The target is a phage head-tail connector protein from Eubacteriales.

Target sequence: MNNELLQDIKDYLNISWQDEKIDKNIAGMIKRGMAYLKDVAGVKELDFEEENNSRALLFDYVRYANSQALEMFSINFQSELLSLHLEYQAKALQEKKNENKSS

Starting minibinder: SEMIKKILEEVFEKTSEMIDGKLSQEEMVKIVRKNAQKVKENGSGENAERVIRHFKVVEIVARGGLRQVLEKVKAFNKLLIENQ

A model of the two together, with the target as the first chain:
Amino acid sequence: MNNELLQDIKDYLNISWQDEKIDKNIAGMIKRGMAYLKDVAGVKELDFEEENNSRALLFDYVRYANSQALEMFSINFQSELLSLHLEYQAKALQEKKNENKSS
Amino acid sequence: SEMIKKILEEVFEKTSEMIDGKLSQEEMVKIVRKNAQKVKENGSGENAERVIRHFKVVEIVARGGLRQVLEKVKAFNKLLIENQ
Repeated sequence: MNNELLQDIKDYLNISWQDEKIDKNIAGMIKRGMAYLKDVAGVKELDFEEENNSRALLFDYVRYANSQALEMFSINFQSELLSLHLEYQAKALQEKKNENKSS
Repeated sequence: SEMIKKILEEVFEKTSEMIDGKLSQEEMVKIVRKNAQKVKENGSGENAERVIRHFKVVEIVARGGLRQVLEKVKAFNKLLIENQ
């Protein structure tokens, strides 16, 4: 995880001060959020650096985790999580069909 | 496989029952988890992994309980059935 992403998420959470313990806690939430979203999408890697749906979901995942409300994240973002899932699974199915035809 | 197709058909039918108000959120989550475990124990390869990931998302949508989102996940479930 790069330091720029950590700082961007701290800015989103209105955390303007430097604190090693806070940074470690937020970094842990980021790592867990990235893993969660990769699992939802069904891919090994997601782009969290460009403005896209994966990045937006990660920021809100961390916001909910930091507010001790993480159990509500999937409920409140179920539509966005489904869209992320469908995007990548539809691509995977199309790629599989193309491979079979090329063979 | 035929086994995975039948599991997908069951989840499709149960999603429809939930949309119609005939199946509770708790019952649906239990059904989805049970069927995901069956795929994990009896299936293999990319197709089984894809179905297991789909069922994780079905669980998310079932817990949220929004009809419009349930309809979308049901439609994708049908696509998966057709690709078996």

Every structure and every change in binding described here is computed, not measured.

## Variant 1: L66S

Binder L66 sits in the loop between helices 3 and 4, against target Q78. With serine there, predicted affinity is essentially unchanged, and the starting design remains the parent. S66 has no steady partner, but binder I60 and G65 gain backbone hydrogen bonds to Q78, which may make up for the lost packing.

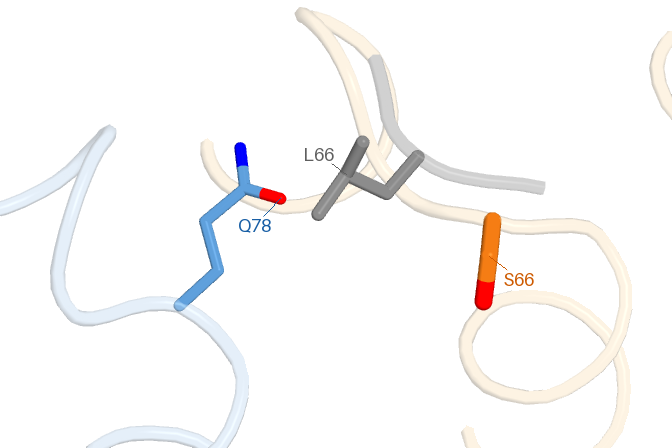
L66S beside target Q78, with the old side chain in gray, the new one in orange and the target in blue. Here and below, any dashes link polar atoms that lie close in one sampled model; a bond that most other predictions lack is treated as absent in the text.

## Variant 2: N83L

Near the end of helix 4, binder N83 only grazes target K97. The leucine variant scores above the parent and is carried forward. L83 rests on target L93, and binder L80 now reaches that residue too. A nonpolar side chain probably covers the target's leucine better than an amide can.

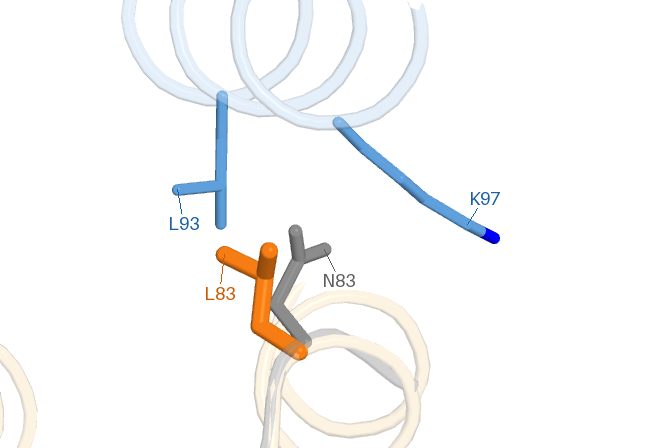
N83L with target L93 and K97, the old binder superposed on the new pose.

## Variant 3: F76Q

The ring of binder F76, on helix 4, lies across target L86, Q89, A90 and L93. Replacing it with glutamine is expected to hurt. Q76 keeps only L86, and the binder shifts: helix 3 gains contacts, including a salt bridge from K56 to target D39, while K72, L79 and L80 on helix 4 lose packing. In this parent, the gains apparently do not repay the loss of the ring.

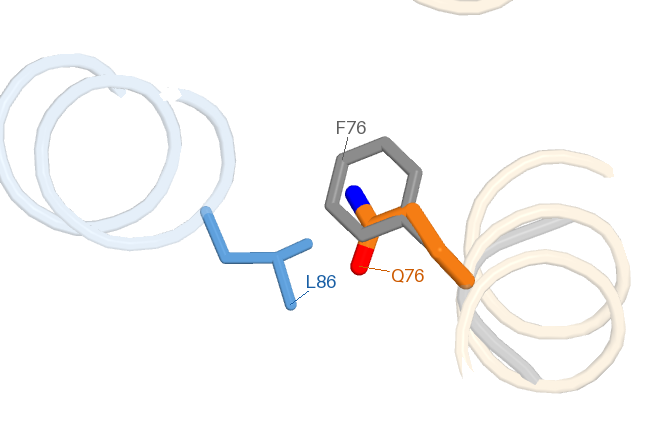
F76Q with target L86, the old binder superposed on the new pose.

## Variant 4: L66K

Lysine replaces the binder's loop leucine, which leans on target Q78. Predicted affinity falls. K66 lies against target S79 instead and finds no salt bridge, so in this setting it may bring a charge to the interface with little in return.

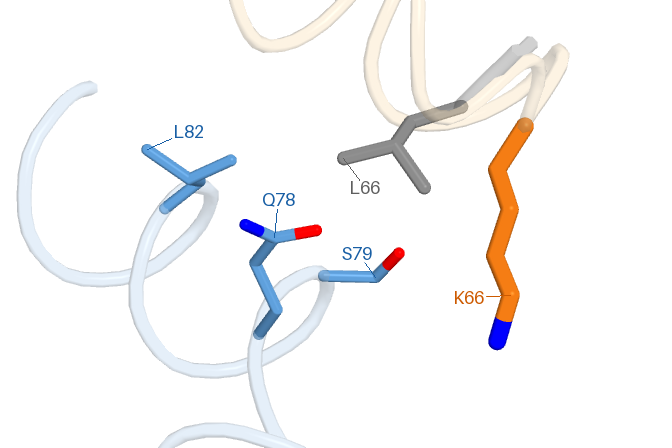
L66K with target Q78, S79 and L82.

## Variant 5: I60T and E82R

Binder I60, on helix 3, brushes target Q78 and L82, while E82, on helix 4, forms a salt bridge with target K97. With threonine and arginine in their places, the variant comes out far behind in the prediction. No reliable binding arrangement emerges, so there are no new contacts to read. Arginine could repel K97, and threonine offers less nonpolar surface, but their effects cannot be separated.

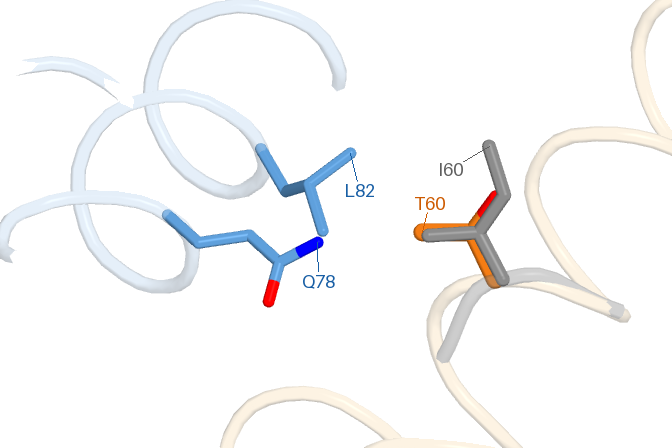
I60T with target Q78 and L82, the variant superposed on the parent's pose.

## Variant 6: V57L

On helix 3, binder V57 makes glancing contact with target L82, H85 and L86. The modelled interface deteriorates when it becomes leucine. L57 does press against L82 and H85, but the binder moves, and helix 4 loses contacts with target S83 and A90. The extra carbon may improve the local fit at the neighbouring helix's expense.

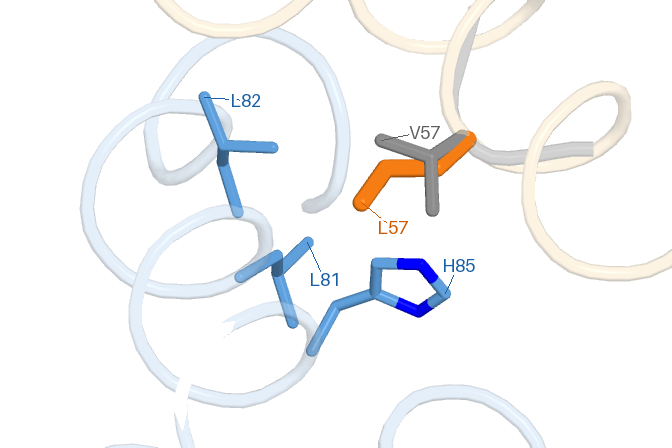
V57L with target L81, L82 and H85, the old binder superposed on the new pose.

## Variant 7: R50F

Binder R50, on helix 3, lies against target L93, with its positive charge close to that of target K96. Phenylalanine removes the charge and offers a ring. This variant scores below the parent. F50 still meets L93, but the pose shifts, again costing helix 4 its contacts with target S83 and A90. Any relief from repulsion seems too small to compensate.

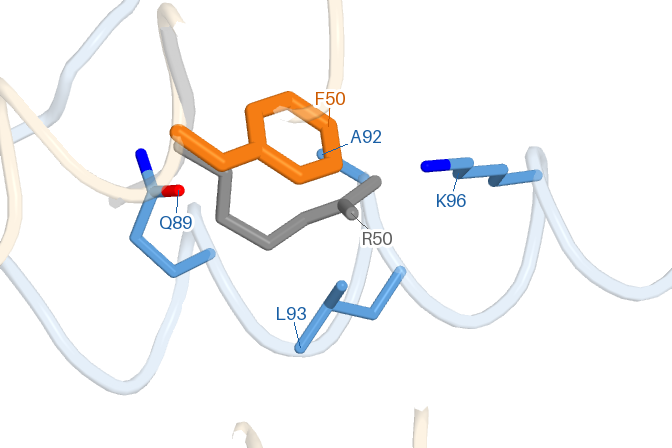
R50F with target Q89, A92, L93 and K96, the old binder superposed on the new pose.

## Variant 8: V69W

Binder V69, early in helix 4, sits against target S79. When tryptophan takes its place, predicted affinity falls steeply, and the binder can no longer be placed with confidence. The likeliest explanation is that an indole is too large for the space between this helix and the target.

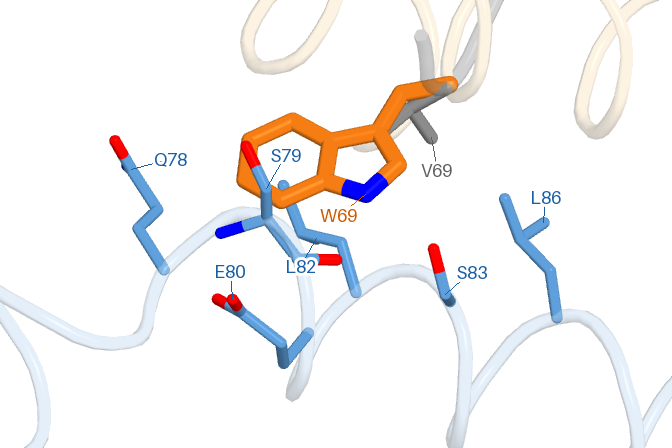
V69W with target Q78, S79, E80, L82, S83 and L86, the variant superposed on the parent's pose.

## Variant 9: L66S and F76S

Serines replace both binder L66, which touches target Q78, and F76, which covers target L86, Q89, A90 and L93. The pair scores far below the parent and yields no trustworthy pose. L66S is neutral in the starting design, so suspicion falls on F76S, which would leave a largely nonpolar patch uncovered. That mutation is not tested alone, however.

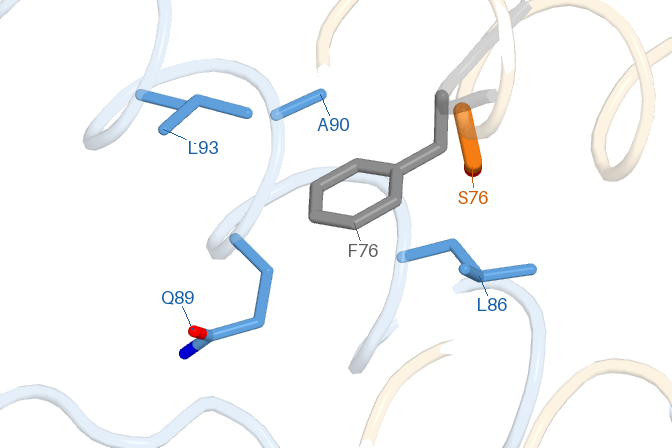
F76S with target L86, Q89, A90 and L93, the variant superposed on the parent's pose.

## Variant 10: V69H

Histidine puts a polar ring where binder V69 meets target S79. The variant comes out behind in the prediction. H69 hydrogen-bonds to target Q78 and contacts S79 and L82, but the binder shifts, and its L66, K72 and L79 lose their hold on target Q78, S83 and A90, respectively. Accommodating the ring may cost more than the hydrogen bond returns.

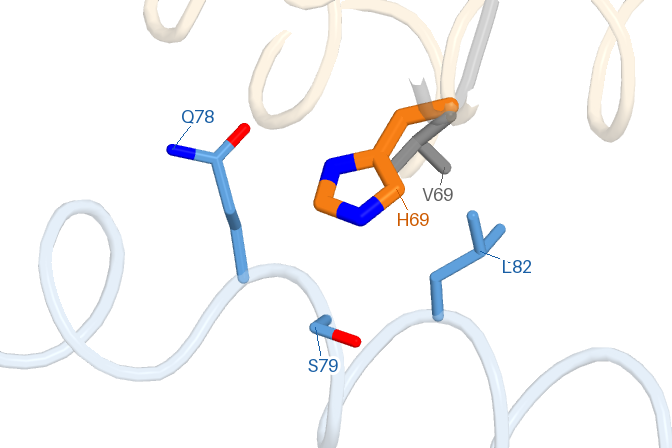
V69H with target Q78, S79 and L82, the old binder superposed on the new pose.

## Variant 11: V69N

The same binder valine, facing target S79, now becomes asparagine. Predicted affinity rises, and this variant becomes the parent. N69 hydrogen-bonds to both Q78 and S79 of the target while nestling against S79 and L82. The pose shifts, giving up contacts with target S83 and A90 and bringing binder R53, K56 and V57 to target G42, D39 and L82. Similar shifts occur in variants that score lower, so the gain more likely comes from a compact amide satisfying two polar neighbours.

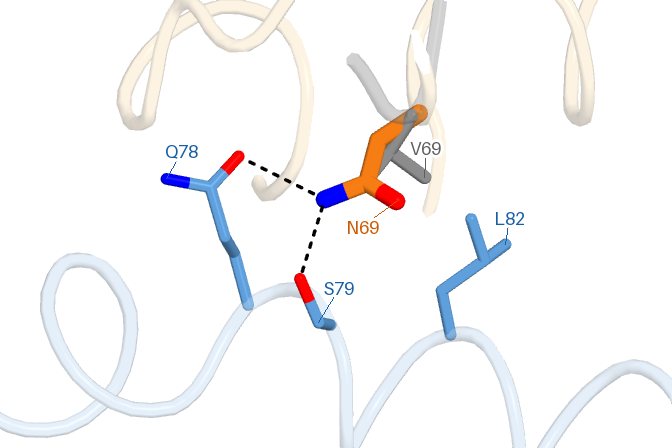
V69N with target Q78, S79 and L82, the old binder superposed on the new pose.

## Variant 12: F76V

In the new parent, binder F76 covers target L86, Q89 and L93. Valine keeps the position nonpolar but shortens it. The modelled interface deteriorates sharply. V76 scarcely reaches target L86 and A90, and packing loosens elsewhere: binder V57 and V73 leave target L82, and N69 no longer rests on S79. Hydrophobicity without reach appears insufficient here.

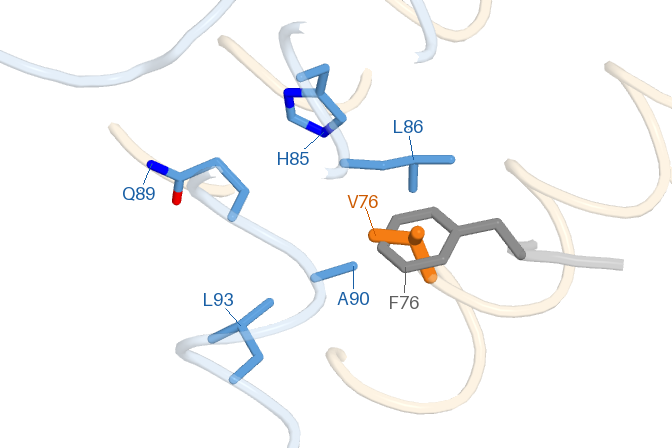
F76V with target H85, L86, Q89, A90 and L93.

## Variant 13: R50Y

Tyrosine replaces binder R50, which still lies on target L93 near K96. The mutation is expected to hurt. Y50 keeps L93 and removes the like-charge pairing, so the contacts do not explain the result. Together with R50F, it suggests that a flexible, charged side chain suits this site better than an aromatic one.

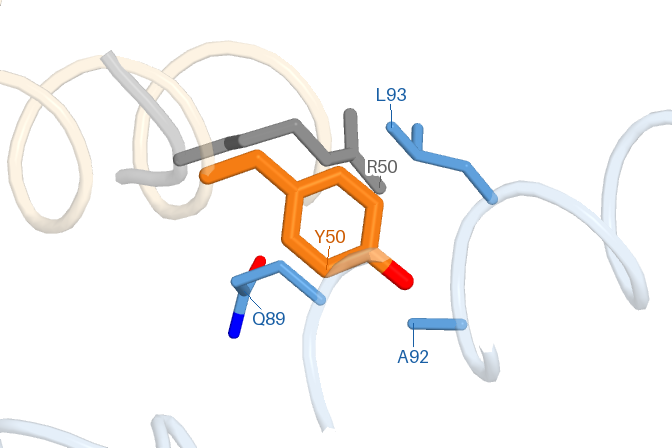
R50Y with target Q89, A92 and L93.

## Variant 14: E46R and L83T

Binder E46, on helix 3, has no persistent target contact and becomes arginine, while L83, resting on target L93, becomes threonine. The variant scores below the parent. R46 finds no partner either, T83 touches target L93 and K97, and binder L79 also reaches L93. Threonine may cover that leucine less well, or the charge reversal may be unwelcome near the target's lysines, but neither mutation is isolated.

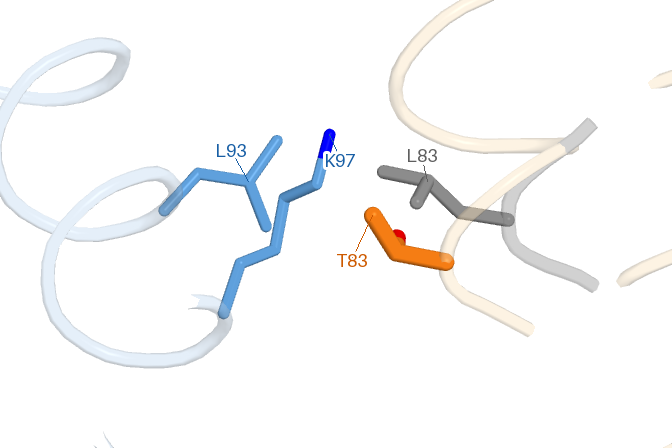
L83T with target L93 and K97.

## Variant 15: L66K and F76Q

Lysine replaces binder L66, against target Q78, and glutamine replaces F76, across target L86, Q89 and L93. The combination comes out ahead in the prediction, and both mutations are carried forward. K66 stays on Q78 and adds a backbone hydrogen bond to it, while Q76 retains only L86.

Each mutation alone lowers predicted affinity in the earlier parent with V69. Perhaps N69 anchors the binder so that the loop can engage Q78 and the ring matters less. The two mutations may also depend on each other, since neither is tested singly alongside N69.

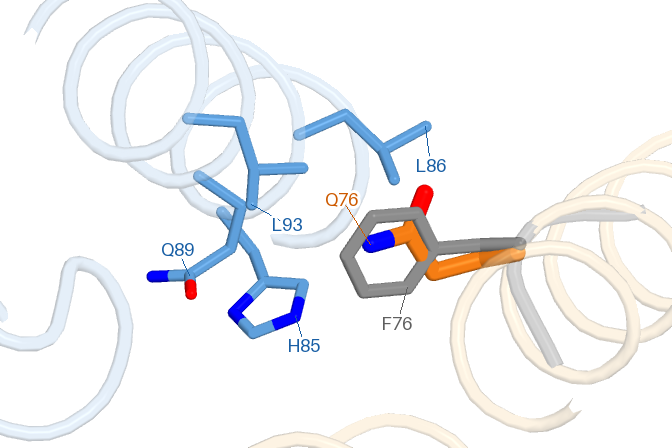
F76Q with target H85, L86, Q89 and L93.

## Variant 16: N69Q

Binder N69 hydrogen-bonds to target Q78 and S79 and touches L82. Glutamine carries the same amide one methylene farther out. Predicted affinity falls a long way, and the binder's placement becomes uncertain. The longer side chain probably overshoots its partners, consistent with the results for histidine and tryptophan.

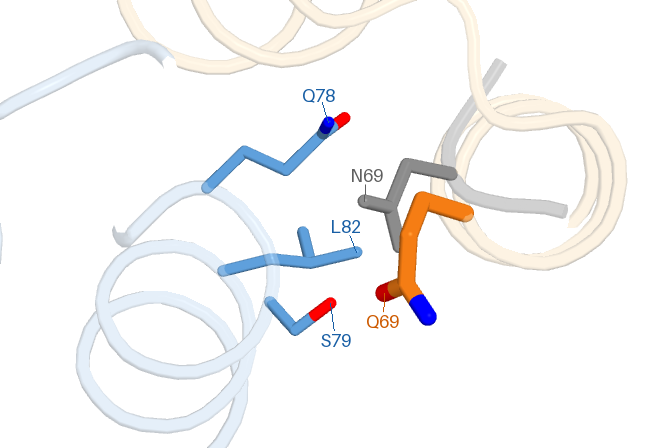
N69Q with target Q78, S79 and L82.

## Variant 17: K72T and Q76M

On helix 4, binder K72 lies along target L82, and Q76 meets target L86. Changing them to threonine and methionine is expected to hurt, so the parent stands. T72 keeps L82 and M76 reaches both H85 and L86, but binder V73 loses L82, and R53 loses its packing against target D39 and H85. Methionine might displace R53, or the beta-branched threonine might disturb the helix; either mutation could be responsible.

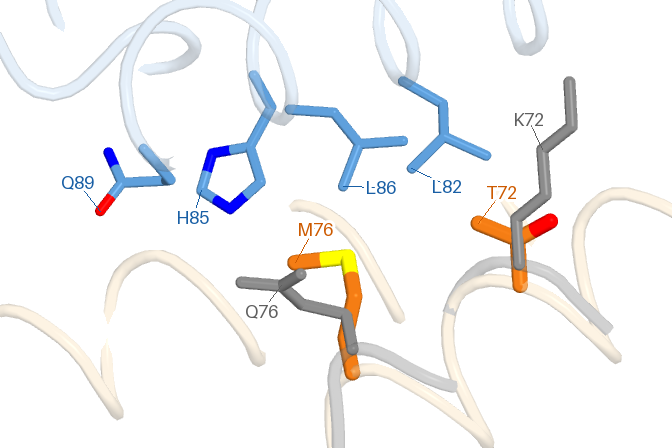
Q76M and K72T with target L82, H85, L86 and Q89.

## The best design and what the target favors

Variant 15 is the best overall. It carries L66K, V69N, F76Q and N83L, scores far above the starting design, and has a confidently predicted interface.

Final sequence: SEMIKKILEEVFEKTSEMIDGKLSQEEMVKIVRKNAQKVKENGSGENAERVIRHFKVVEIVARGGKRQNLEKVKAQNKLLIELQ

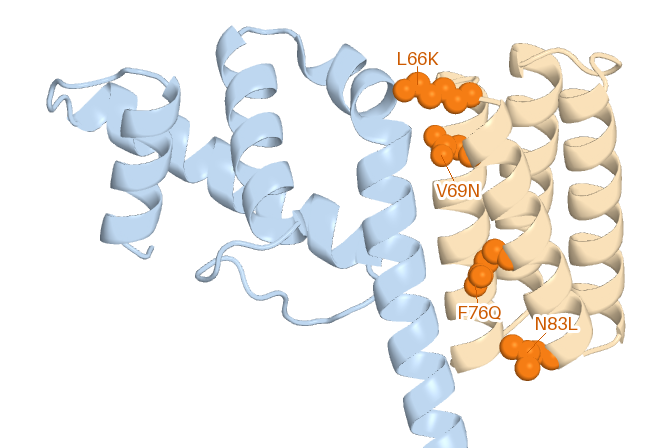
The whole final complex, with the target in pale blue, the binder in pale orange and the side chains that differ from the start as orange spheres.

The predictions favor two binder helices covering a nonpolar strip on the target, with polar anchors alongside. Binder V57, V61, K72 and V73 surround target L82, I60 meets target S74, Q78 and L81, and a leucine at binder position 83 covers target L93. Target Q78 and S79 are best served by a short amide at binder position 69, supported by backbone hydrogen bonds to Q78 from G64 and K66. Binder R53 and K56 supply positive charge for target D39, and binder E46 pairs with target K96, although no variant isolates these salt bridges.

Binder position 76 seems to need enough length to reach target L86. Phenylalanine serves, as does glutamine in the company of K66 and N69, whereas valine fares very poorly. The predictions also disfavor the larger side chains tried at 69, leucine at 57 and aromatics at 50, along with the pairs I60T with E82R, L66S with F76S, E46R with L83T, and K72T with Q76M. Preferences at 66 and 76 depend on the surrounding sequence, so those positions are best judged together and alongside position 69.